Scientist: The site has a lone tryptophan, in a loop beside a lysine-rich helix. It belongs to a helix-turn-helix transcriptional regulator from Limosilactobacillus, and the binder is an antibody Fv, numbered sequentially along each chain.

Target: MVENTIASQIKKYRNSRGWTQSQLADKLSVSKQTISNWETGIKVPRMGSLQKLANLFNVKIGEITNASIKNEVKETKTADLADEDTIFTYEGRQIPPEDLEYMKRLLRGGK

Starting Fv: VH: EVQLVESGGVLVKPGGSLKLSCAASGFTFSDHFMSWVRQTPEKRLEWVATINDDGSETYYTDDVKGRFTVSRDNARNNLFLQMSHLRSEDTGIYYCSRFDGTRGFGFWGRGTTLTVSS VL: DIQMTQSPTSLSVSVGETVTITCRISENVENDLAWYQQKEGKSPQLLVYAANKLADGVPSRFSGSGSGTQYSLKINSLQSEDFGNYYCQHYFRMLYTFGGGTKVEIK

The predicted pose of the binder on its target:
């Protein structure tokens, strides 16, 4: 069973182009290690990176994030974005730390 | 320098099986996609199979699906093609090639010859 | 499958002549198009990739052009070492197809 994770979708679309990890890294102006971390699930790309990937692969961003929909959701709960003990997800995926920080900055008025 | 050396090509009867090998050196093998491309006696080139860098994905031309399996051993820098239910139209020179999506088949081995004949 | 039609099938030419080989493709391959040279008894070698970029060590008398569904390889002032077979090939996504080949031989 192959689960459709963000990691697996990035790897699937890179493989469909026949690109090496270094070649994908160059196209996104990131390191090869960043691509490796995304494809192994060690890190999750932030929203800005996901949009760049979608544009580069010529797919809708939901094609990359699709697997997060598999997670069953949601009782109505509240959680504080500033709470470091809480893992926040979007469409079943953990929000990357850098995207979470961006969201916090927006809510604080850009400060 | 990049070197690719194929081996294993022999005469085989129709319906038979055979495994081809390719020894790679001169580059970080595990960073690259690898492919098999064959050349028919009529000199046509035909892509056969491609395997991605870590071996988790394989791709085949329709003609060989279900009969051929491409695999790799990244620890030993080897690429393989397991063939079964061989047909006379599988006759040809089989090349190991390093593939990528910016250059196509940038590096080729010398080839190994498979003949499928009664 | 993406169909590729390579023409001409063969050429009989003299040293010093200029040769053009054409590759027509049933779909737009977004310049993911390569040309290979194969001399008798040797494996293919990459000449041109990305439609118009010369591979390392390829003489400037070779050039590639075209876009979309039609591409060409041109050999200016053909030399004796240029006789052999030439193939176009697209590598657009994982649907790889070679043209039928063009034999360039001495007149």
């Amino acid at each position: 069973m192959v689960e459709n994770t963000i990691a697996s979708q990035i790897k699937k679309y890179r493989n469909s182009r026949g690109w090496t990890q270094s070649q994908l890294a160059d196209k996104l102006s990131v390191s090869k290690q960043t691509i490796s971390n995304w494809e192994t699930g060690i890190k999750v790309p932030r929203m800005g990176s996901l949009q760049k990937l979608a544009n580069l692969f010529n797919v809708k961003i939901g094609e990359i994030t699709n697997a997060s929909i598999k997670n069953e959701v949601k009782e109505t709960k509240t959680a504080d974005l500033a709470d470091e003990d809480t893992i926040f997800t979007y469409e079943g995926r953990q929000i990357p730390p850098e995207d979470l920080e961006y969201m916090k900055r927006l809510l604080r008025g850009g400060k | 320098e990049v070197q690719l050396v194929e081996s294993g090509g022999v005469l085989v009867k129709p319906g038979g099986s055979l495994k081809l090998s390719c020894a790679a050196s001169g580059f970080t093998f595990s960073d690259h996609f690898m492919s098999w491309v064959r050349q028919t006696p009529e000199k046509r080139l035909e892509w056969v199979a491609t395997i991605n860098d870590d071996g988790s994905e394989t791709y085949y031309t329709d003609d060989v699906k279900g009969r051929f399996t491409v695999s790799r051993d990244n620890a030993r820098n080897n690429l393989f093609l397991q063939m079964s239910h061989l047909r006379s139209e599988d006759t040809g020179i089989y090349y190991c090639s390093r593939f990528d999506g910016t250059r196509g088949f940038g590096f080729w081995g010398r080839g190994t010859t498979l003949t499928v004949s009664s | 499958d993406i169909q590729m039609t390579q023409s001409p099938t063969s050429l009989s030419v003299s040293v010093g002549e200029t040769v053009t080989i054409t590759c027509r493709i049933s779909e737009n391959v977004e310049n993911d198009l390569a040309w290979y040279q194969q001399k008798e008894g040797k494996s293919p070698q990459l000449l041109v990739y990305a439609a118009n970029k010369l591979a390392d060590g390829v003489p400037s008398r070779f050039s590639g052009s075209g876009s979309g569904t039609q591409y060409s390889l041109k050999i200016n002032s053909l030399q004796s070492e240029d006789f052999g077979n030439y193939y176009c090939q697209h590598y657009f996504r994982m649907l790889y197809t070679f043209g039928g080949g063009t034999k360039v031989e001495i007149k």

Colleague: Nothing here is measured; every structure and binding effect is a model's prediction. Each step is compared with the parent, the best design so far.

Scientist: Would VH aspartate 31 to leucine, with VH glycine 101 to glutamate, strengthen the grip?

Colleague: No, the predicted grip is far weaker, with no reliable pose. In the parent, VH Asp31 forms a salt bridge with target Lys32, and VH Gly101 hydrogen-bonds backbone to backbone with target Gly18. Leucine cannot keep the bridge, and glutamate may crowd the loop.

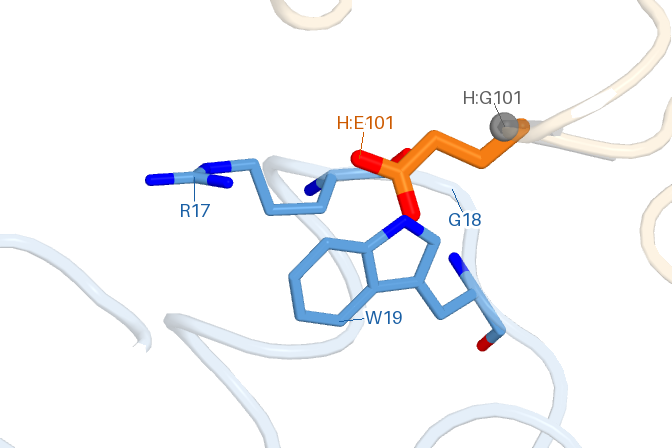
VH glycine 101 to glutamate, overlaid on the parent's pose by target Arg17, Gly18 and Trp19, with old side chains gray, new ones orange and target residues blue. In every panel, a dashed line is a polar contact in that particular model; the text counts only contacts that most of the models share.

Scientist: Is affinity likely to rise or fall with VH aspartate 31 to histidine, phenylalanine 33 to leucine and serine 56 to tyrosine?

Colleague: It is predicted to fall sharply, and the Fv finds no convincing placement. The mutations disturb the bridge to target Lys32, ring packing against Asn15 and Gly18, and a hydrogen bond to Lys11. Any could be responsible.

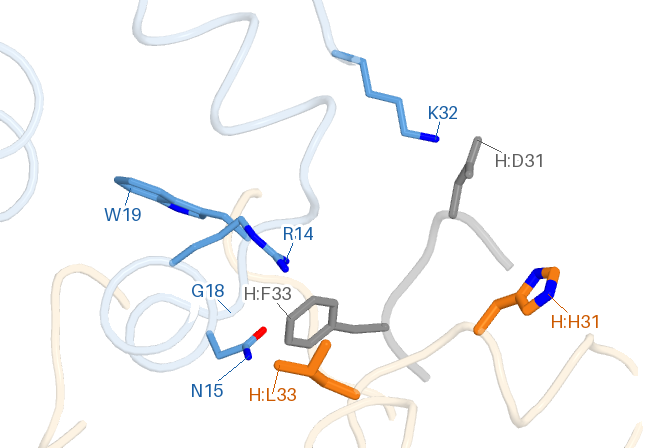
VH phenylalanine 33 to leucine and aspartate 31 to histidine, near target Asn15, Gly18 and Lys32.

Scientist: Are VH aspartate 31 to glutamate, phenylalanine 33 to leucine and glycine 101 to serine beneficial?

Colleague: No, they are modelled as highly detrimental, leaving the pose uncertain. Glutamate keeps the charge, so I suspect the lost ring or the added side chain beside target Gly18.

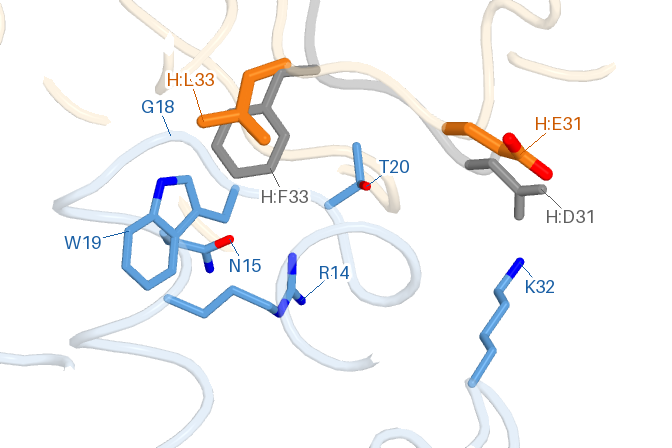
VH phenylalanine 33 to leucine and aspartate 31 to glutamate, near target Asn15, Gly18 and Lys32.

Scientist: Would VH phenylalanine 33 to glutamate, VH tyrosine 59 to serine and VL arginine 93 to glycine tighten binding?

Colleague: No, predicted binding is much weaker, without a dependable pose. The tyrosine and arginine only graze the target, whereas VH Phe33 rests on target Asn15 and Gly18, an uncharged surface probably ill suited to a carboxylate.

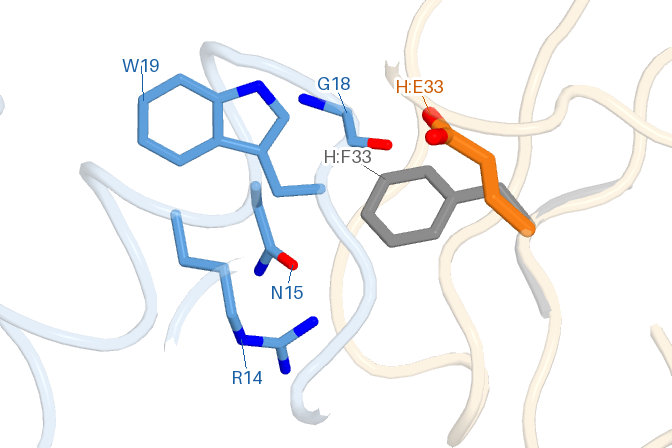
VH phenylalanine 33 to glutamate, overlaid on the parent's pose by target Asn15, Gly18 and Trp19.

Scientist: How does affinity fare with VH glutamate 57 to phenylalanine, VL valine 29 to isoleucine and VL phenylalanine 92 to tyrosine?

Colleague: A gain is predicted, making this the parent. VH Glu57 only brushed target Asn15, while the ring lies against Lys11, Lys12 and Asn15; lysine's long carbon stem offers a greasy surface. VL Tyr92 newly packs on target Arg17, bonds to it through the backbone and hydrogen-bonds to Asn58. VL Ile29 makes no lasting contact. VH Tyr59 now engages target Ser16, while the bridges to Lys32 and Arg14 and the serine's bond to Lys11 disappear.

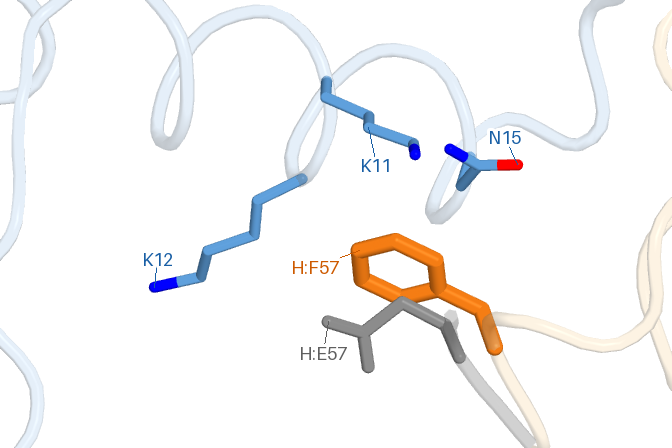
VH glutamate 57 to phenylalanine, with target Lys11, Lys12 and Asn15.

Scientist: Does it help to combine VH phenylalanine 57 to glutamate, VL aspartate 32 to glutamate and VL tyrosine 92 to phenylalanine?

Colleague: No, it is detrimental in the model. Either acid at VL 32 pairs with target Arg17, but the new contacts at VH 57 and VL 92 vanish. The old bridges return, apparently without compensating.

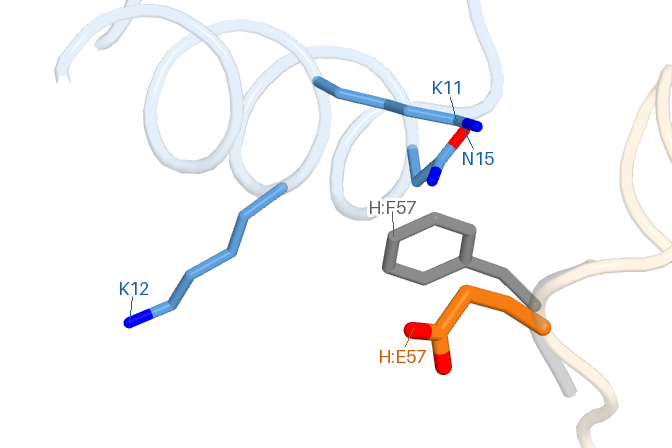
VH phenylalanine 57 to glutamate, with target Lys11, Lys12 and Asn15.

Scientist: Would VH tyrosine 59 to phenylalanine, VL tyrosine 91 to glutamine and VL tyrosine 92 to serine strengthen the hold?

Colleague: No, the computed hold weakens greatly. Without its hydroxyl, VH 59 packs on target Asn15 but cannot bond to the backbone there or at Ser16. Both VL positions lose touch, and CDR-H3 drops its bonds to target Gly18 and Gln23.

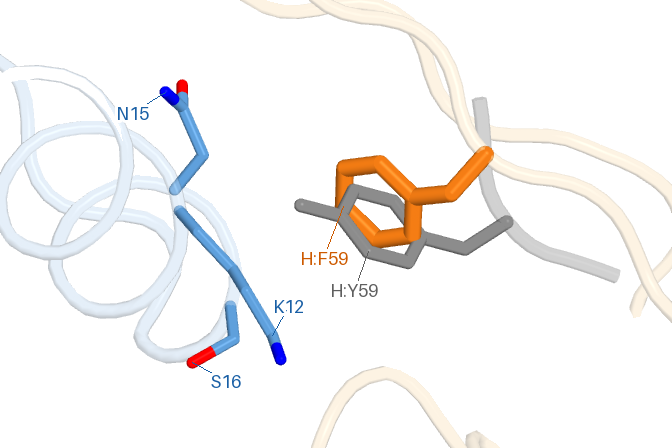
VH tyrosine 59 to phenylalanine, with target Lys12, Asn15 and Ser16.

Scientist: Is a gain or loss likelier from VH aspartate 54 to proline, VH phenylalanine 57 to leucine and VL tyrosine 91 to aspartate?

Colleague: A large predicted loss, with no settled pose. Leucine may cover the target's lysine stems less well than a flat ring. The other positions have only glancing contacts, though proline could distort CDR-H2.

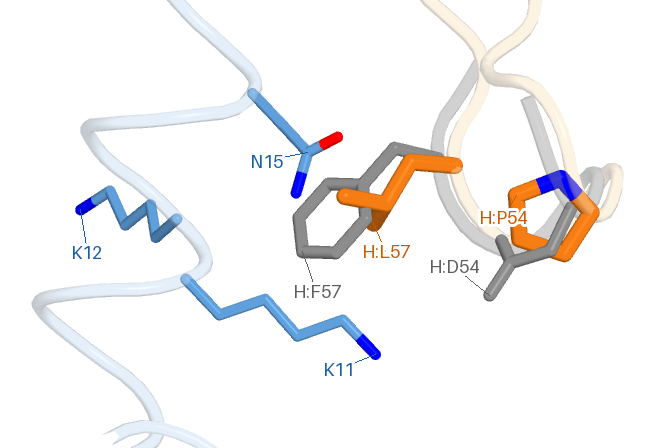
VH phenylalanine 57 to leucine and aspartate 54 to proline, overlaid on the parent's pose by target Lys11, Lys12 and Asn15.

Scientist: Can VH aspartate 54 to asparagine and tyrosine 59 to arginine be considered beneficial?

Colleague: No, they are predicted to hurt. Neither new residue holds a contact, so the tyrosine's backbone bonds go, and VH Phe57 leaves target Lys11 and Lys12. Added positive charge plausibly suits this basic helix poorly.

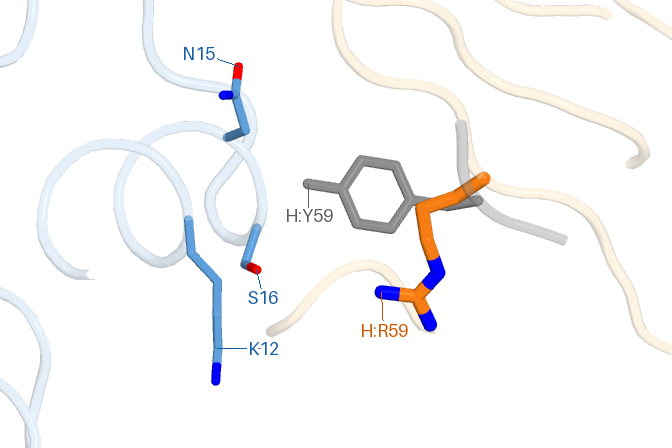
VH tyrosine 59 to arginine, with target Lys12, Asn15 and Ser16.

Scientist: Would VH threonine 102 to aspartate and VL tyrosine 92 to phenylalanine firm up the grip?

Colleague: No, the modelled grip is far weaker. VH 102 trades packing on target Gln23 for a salt bridge with Lys27, but VL 92 loses Arg17 and Asn58, and VH Tyr59 loses Ser16. As in the earlier reversion, the old bridges reappear, suggesting that the VL hydroxyl helps set how the Fv sits.

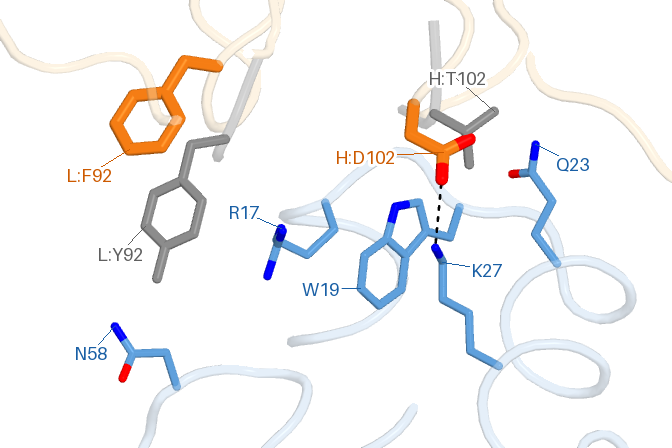
VH threonine 102 to aspartate and VL tyrosine 92 to phenylalanine, with target Arg17, Gln23, Lys27 and Asn58.

Scientist: Which way does affinity go with VH phenylalanine 57 to tyrosine and phenylalanine 99 to aspartate?

Colleague: Steeply down, by prediction. The pose shifts, VH Tyr57 keeps target Asn15 but not the lysines, and VH 99 loses its light touch on Gly18. Either mutation could drive the shift.

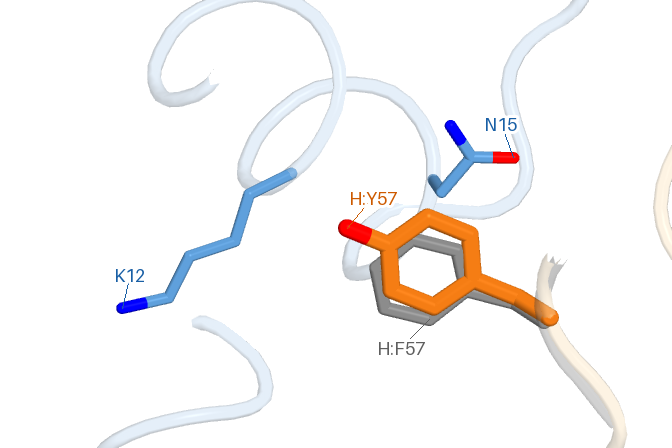
VH phenylalanine 57 to tyrosine by target Lys12 and Asn15, with the parent overlaid on the new pose.

Scientist: Do VH phenylalanine 99 to glutamate and VL tyrosine 92 to glutamine benefit engagement?

Colleague: No, they are computed to be very harmful, and no trustworthy pose emerges. Glutamine can hydrogen-bond, but lacks a ring to lay against target Arg17, while glutamate brings charge near Gly18.

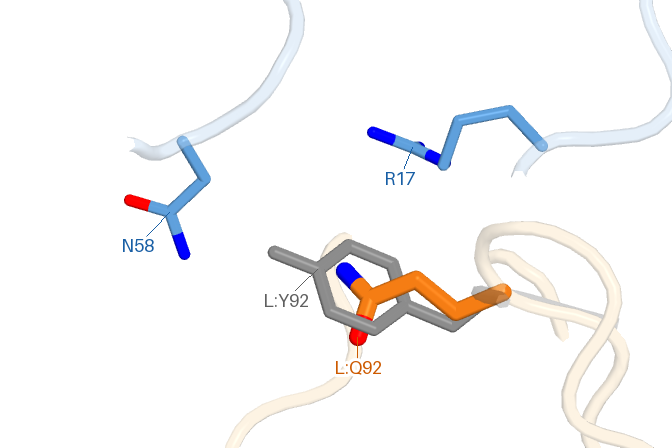
VL tyrosine 92 to glutamine, overlaid on the parent's pose by target Arg17 and Asn58.

Scientist: Would VH serine 56 to threonine and VL leucine 95 to proline strengthen binding?

Colleague: Yes, predicted binding improves, and both carry forward. The contacts hardly explain it: VH 56 still just skims target Lys11, and VL 95 stays out of contact. VH Phe33 gains target Thr20 while VL Met94 loses Ser16. Proline might stiffen CDR-L3 helpfully.

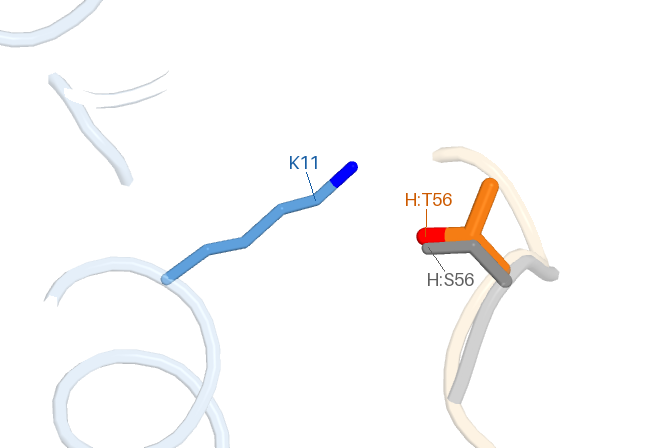
VH serine 56 to threonine, with target Lys11.

Scientist: Should affinity rise or fall with VH threonine 56 to aspartate, VL leucine 33 to valine and VL tyrosine 96 to leucine?

Colleague: It is expected to rise, giving a new parent. VH Asp56 turns a faint contact into a salt bridge with target Lys11, whose side chain also meets VH Phe57. Neither new VL residue holds the target, though VL Met94 regains Ser16. The bridge is an attractive explanation, but is not isolated.

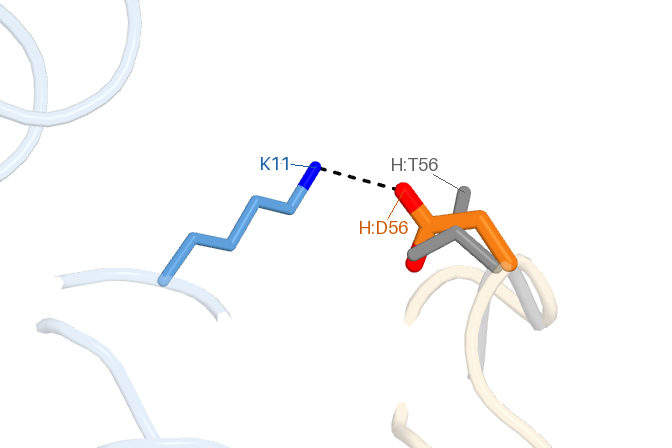
VH threonine 56 to aspartate, with target Lys11.

Scientist: Are VH aspartate 53 to serine and phenylalanine 99 to valine advantageous?

Colleague: No, the model finds them detrimental. VH 53 only grazes target Thr20 either way. VH Phe99 packs on Gly18 in this parent, and valine seems too short to reach.

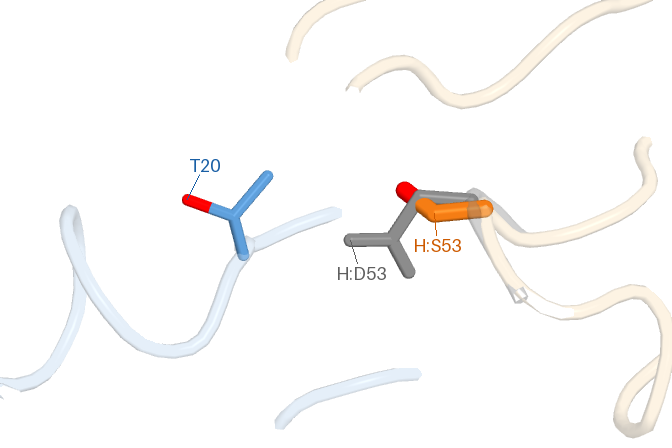
VH aspartate 53 to serine, with target Thr20.

Scientist: Would VH phenylalanine 57 to aspartate, VH threonine 102 to asparagine and VL tyrosine 91 to glutamine improve the grip?

Colleague: No, it loosens greatly in the prediction. VH Asp57 bonds to target Asn15 but abandons the lysines. VH Asn102 gains bonds to target Trp19 and Lys27, yet its neighbours lose theirs to Gly18, Trp19 and Gln23. VL 91 still merely brushes Arg17. New hydrogen bonds can come at the expense of existing ones.

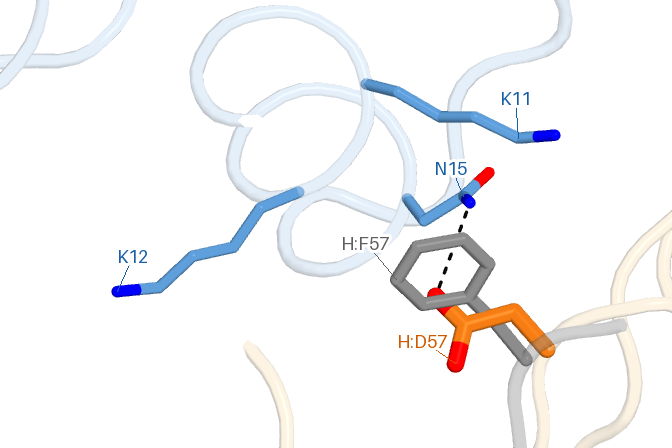
VH phenylalanine 57 to aspartate, with target Lys11, Lys12 and Asn15.

Scientist: Is affinity gained or lost with VH aspartate 56 to glutamine, tyrosine 59 to leucine and phenylalanine 99 to tyrosine?

Colleague: Lost, according to the model. VH Tyr99 preserves packing on target Gly18, but neutral glutamine gives up the Lys11 bridge, leucine leaves Asn15 and Ser16, and VH Phe57 slips off Lys11.

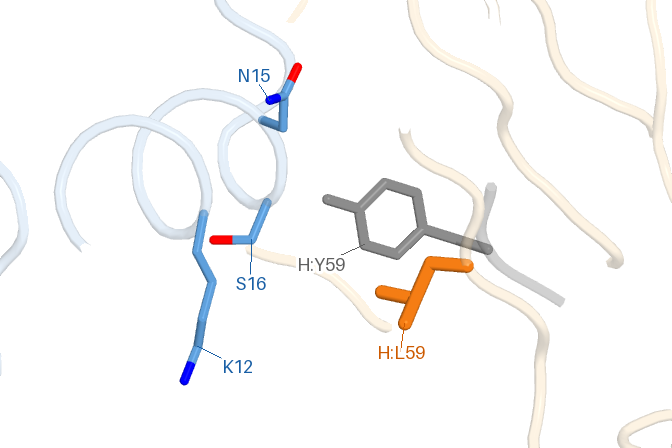
VH tyrosine 59 to leucine, with target Lys12, Asn15 and Ser16.

Scientist: Can VH phenylalanine 33 to glutamate, VH threonine 102 to leucine and VL tyrosine 92 to glutamate be regarded as beneficial?

Colleague: No, they are strongly detrimental in the prediction, with no credible pose. The threonine is peripheral, but acids replace the ring spanning target Asn15, Gly18, Trp19 and Thr20 and the ring against Arg17. Charge probably cannot substitute for that packing.

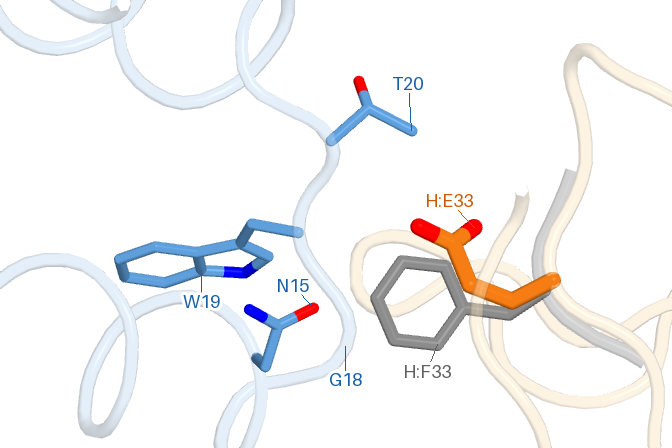
VH phenylalanine 33 to glutamate, overlaid on the parent's pose by target Asn15, Gly18, Trp19 and Thr20.

Scientist: Which design comes out best?

Colleague: The one carrying VH Asp56 and Phe57 with VL Ile29, Val33, Tyr92, Pro95 and Leu96. It is predicted to bind far better than the start, with a confidently modelled interface.

Final Fv: VH: EVQLVESGGVLVKPGGSLKLSCAASGFTFSDHFMSWVRQTPEKRLEWVATINDDGDFTYYTDDVKGRFTVSRDNARNNLFLQMSHLRSEDTGIYYCSRFDGTRGFGFWGRGTTLTVSS VL: DIQMTQSPTSLSVSVGETVTITCRISENIENDVAWYQQKEGKSPQLLVYAANKLADGVPSRFSGSGSGTQYSLKINSLQSEDFGNYYCQHYYRMPLTFGGGTKVEIK

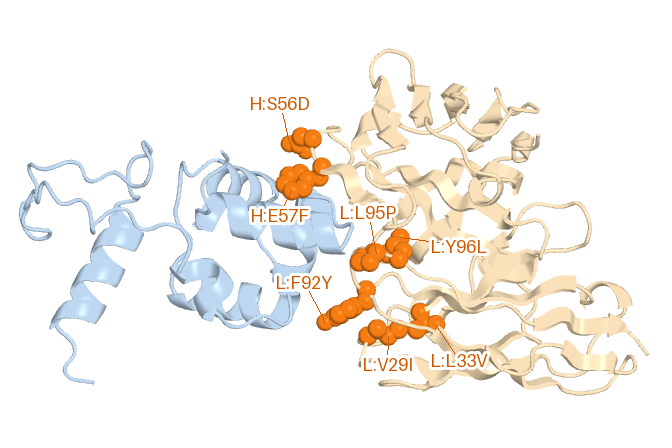
The whole final complex, with the target pale blue, the binder pale orange and side chains differing from the start as orange spheres.

Scientist: What does this target want from a binder?

Colleague: The predictions favor aromatic rings along its helix and the following loop: VH Phe57 on target Lys11, Lys12 and Asn15, VH Phe33 across Asn15 and the loop, and VH Phe99 on Gly18. Tyrosine suits VH 59 and VL 92, where hydrogen bonds reach the target's Ser16 backbone and Asn58 respectively, and the VL ring also lies on Arg17.

Acids fit beside those rings, with VH Asp56 pairing with target Lys11 and VL Asp32 with Arg17. VH Asn52 and Asp100 bond to target Asn15 and Gln23, while VH Gly101 and VL Met94 make backbone bonds to Gly18 and Ser16.

The predictions discourage swapping the rings for acids or aliphatic side chains, removing those tyrosine hydroxyls, enlarging VH Gly101, or gaining peripheral salt bridges at the cost of central packing. Since the mutations always come in groups, each single preference remains an inference.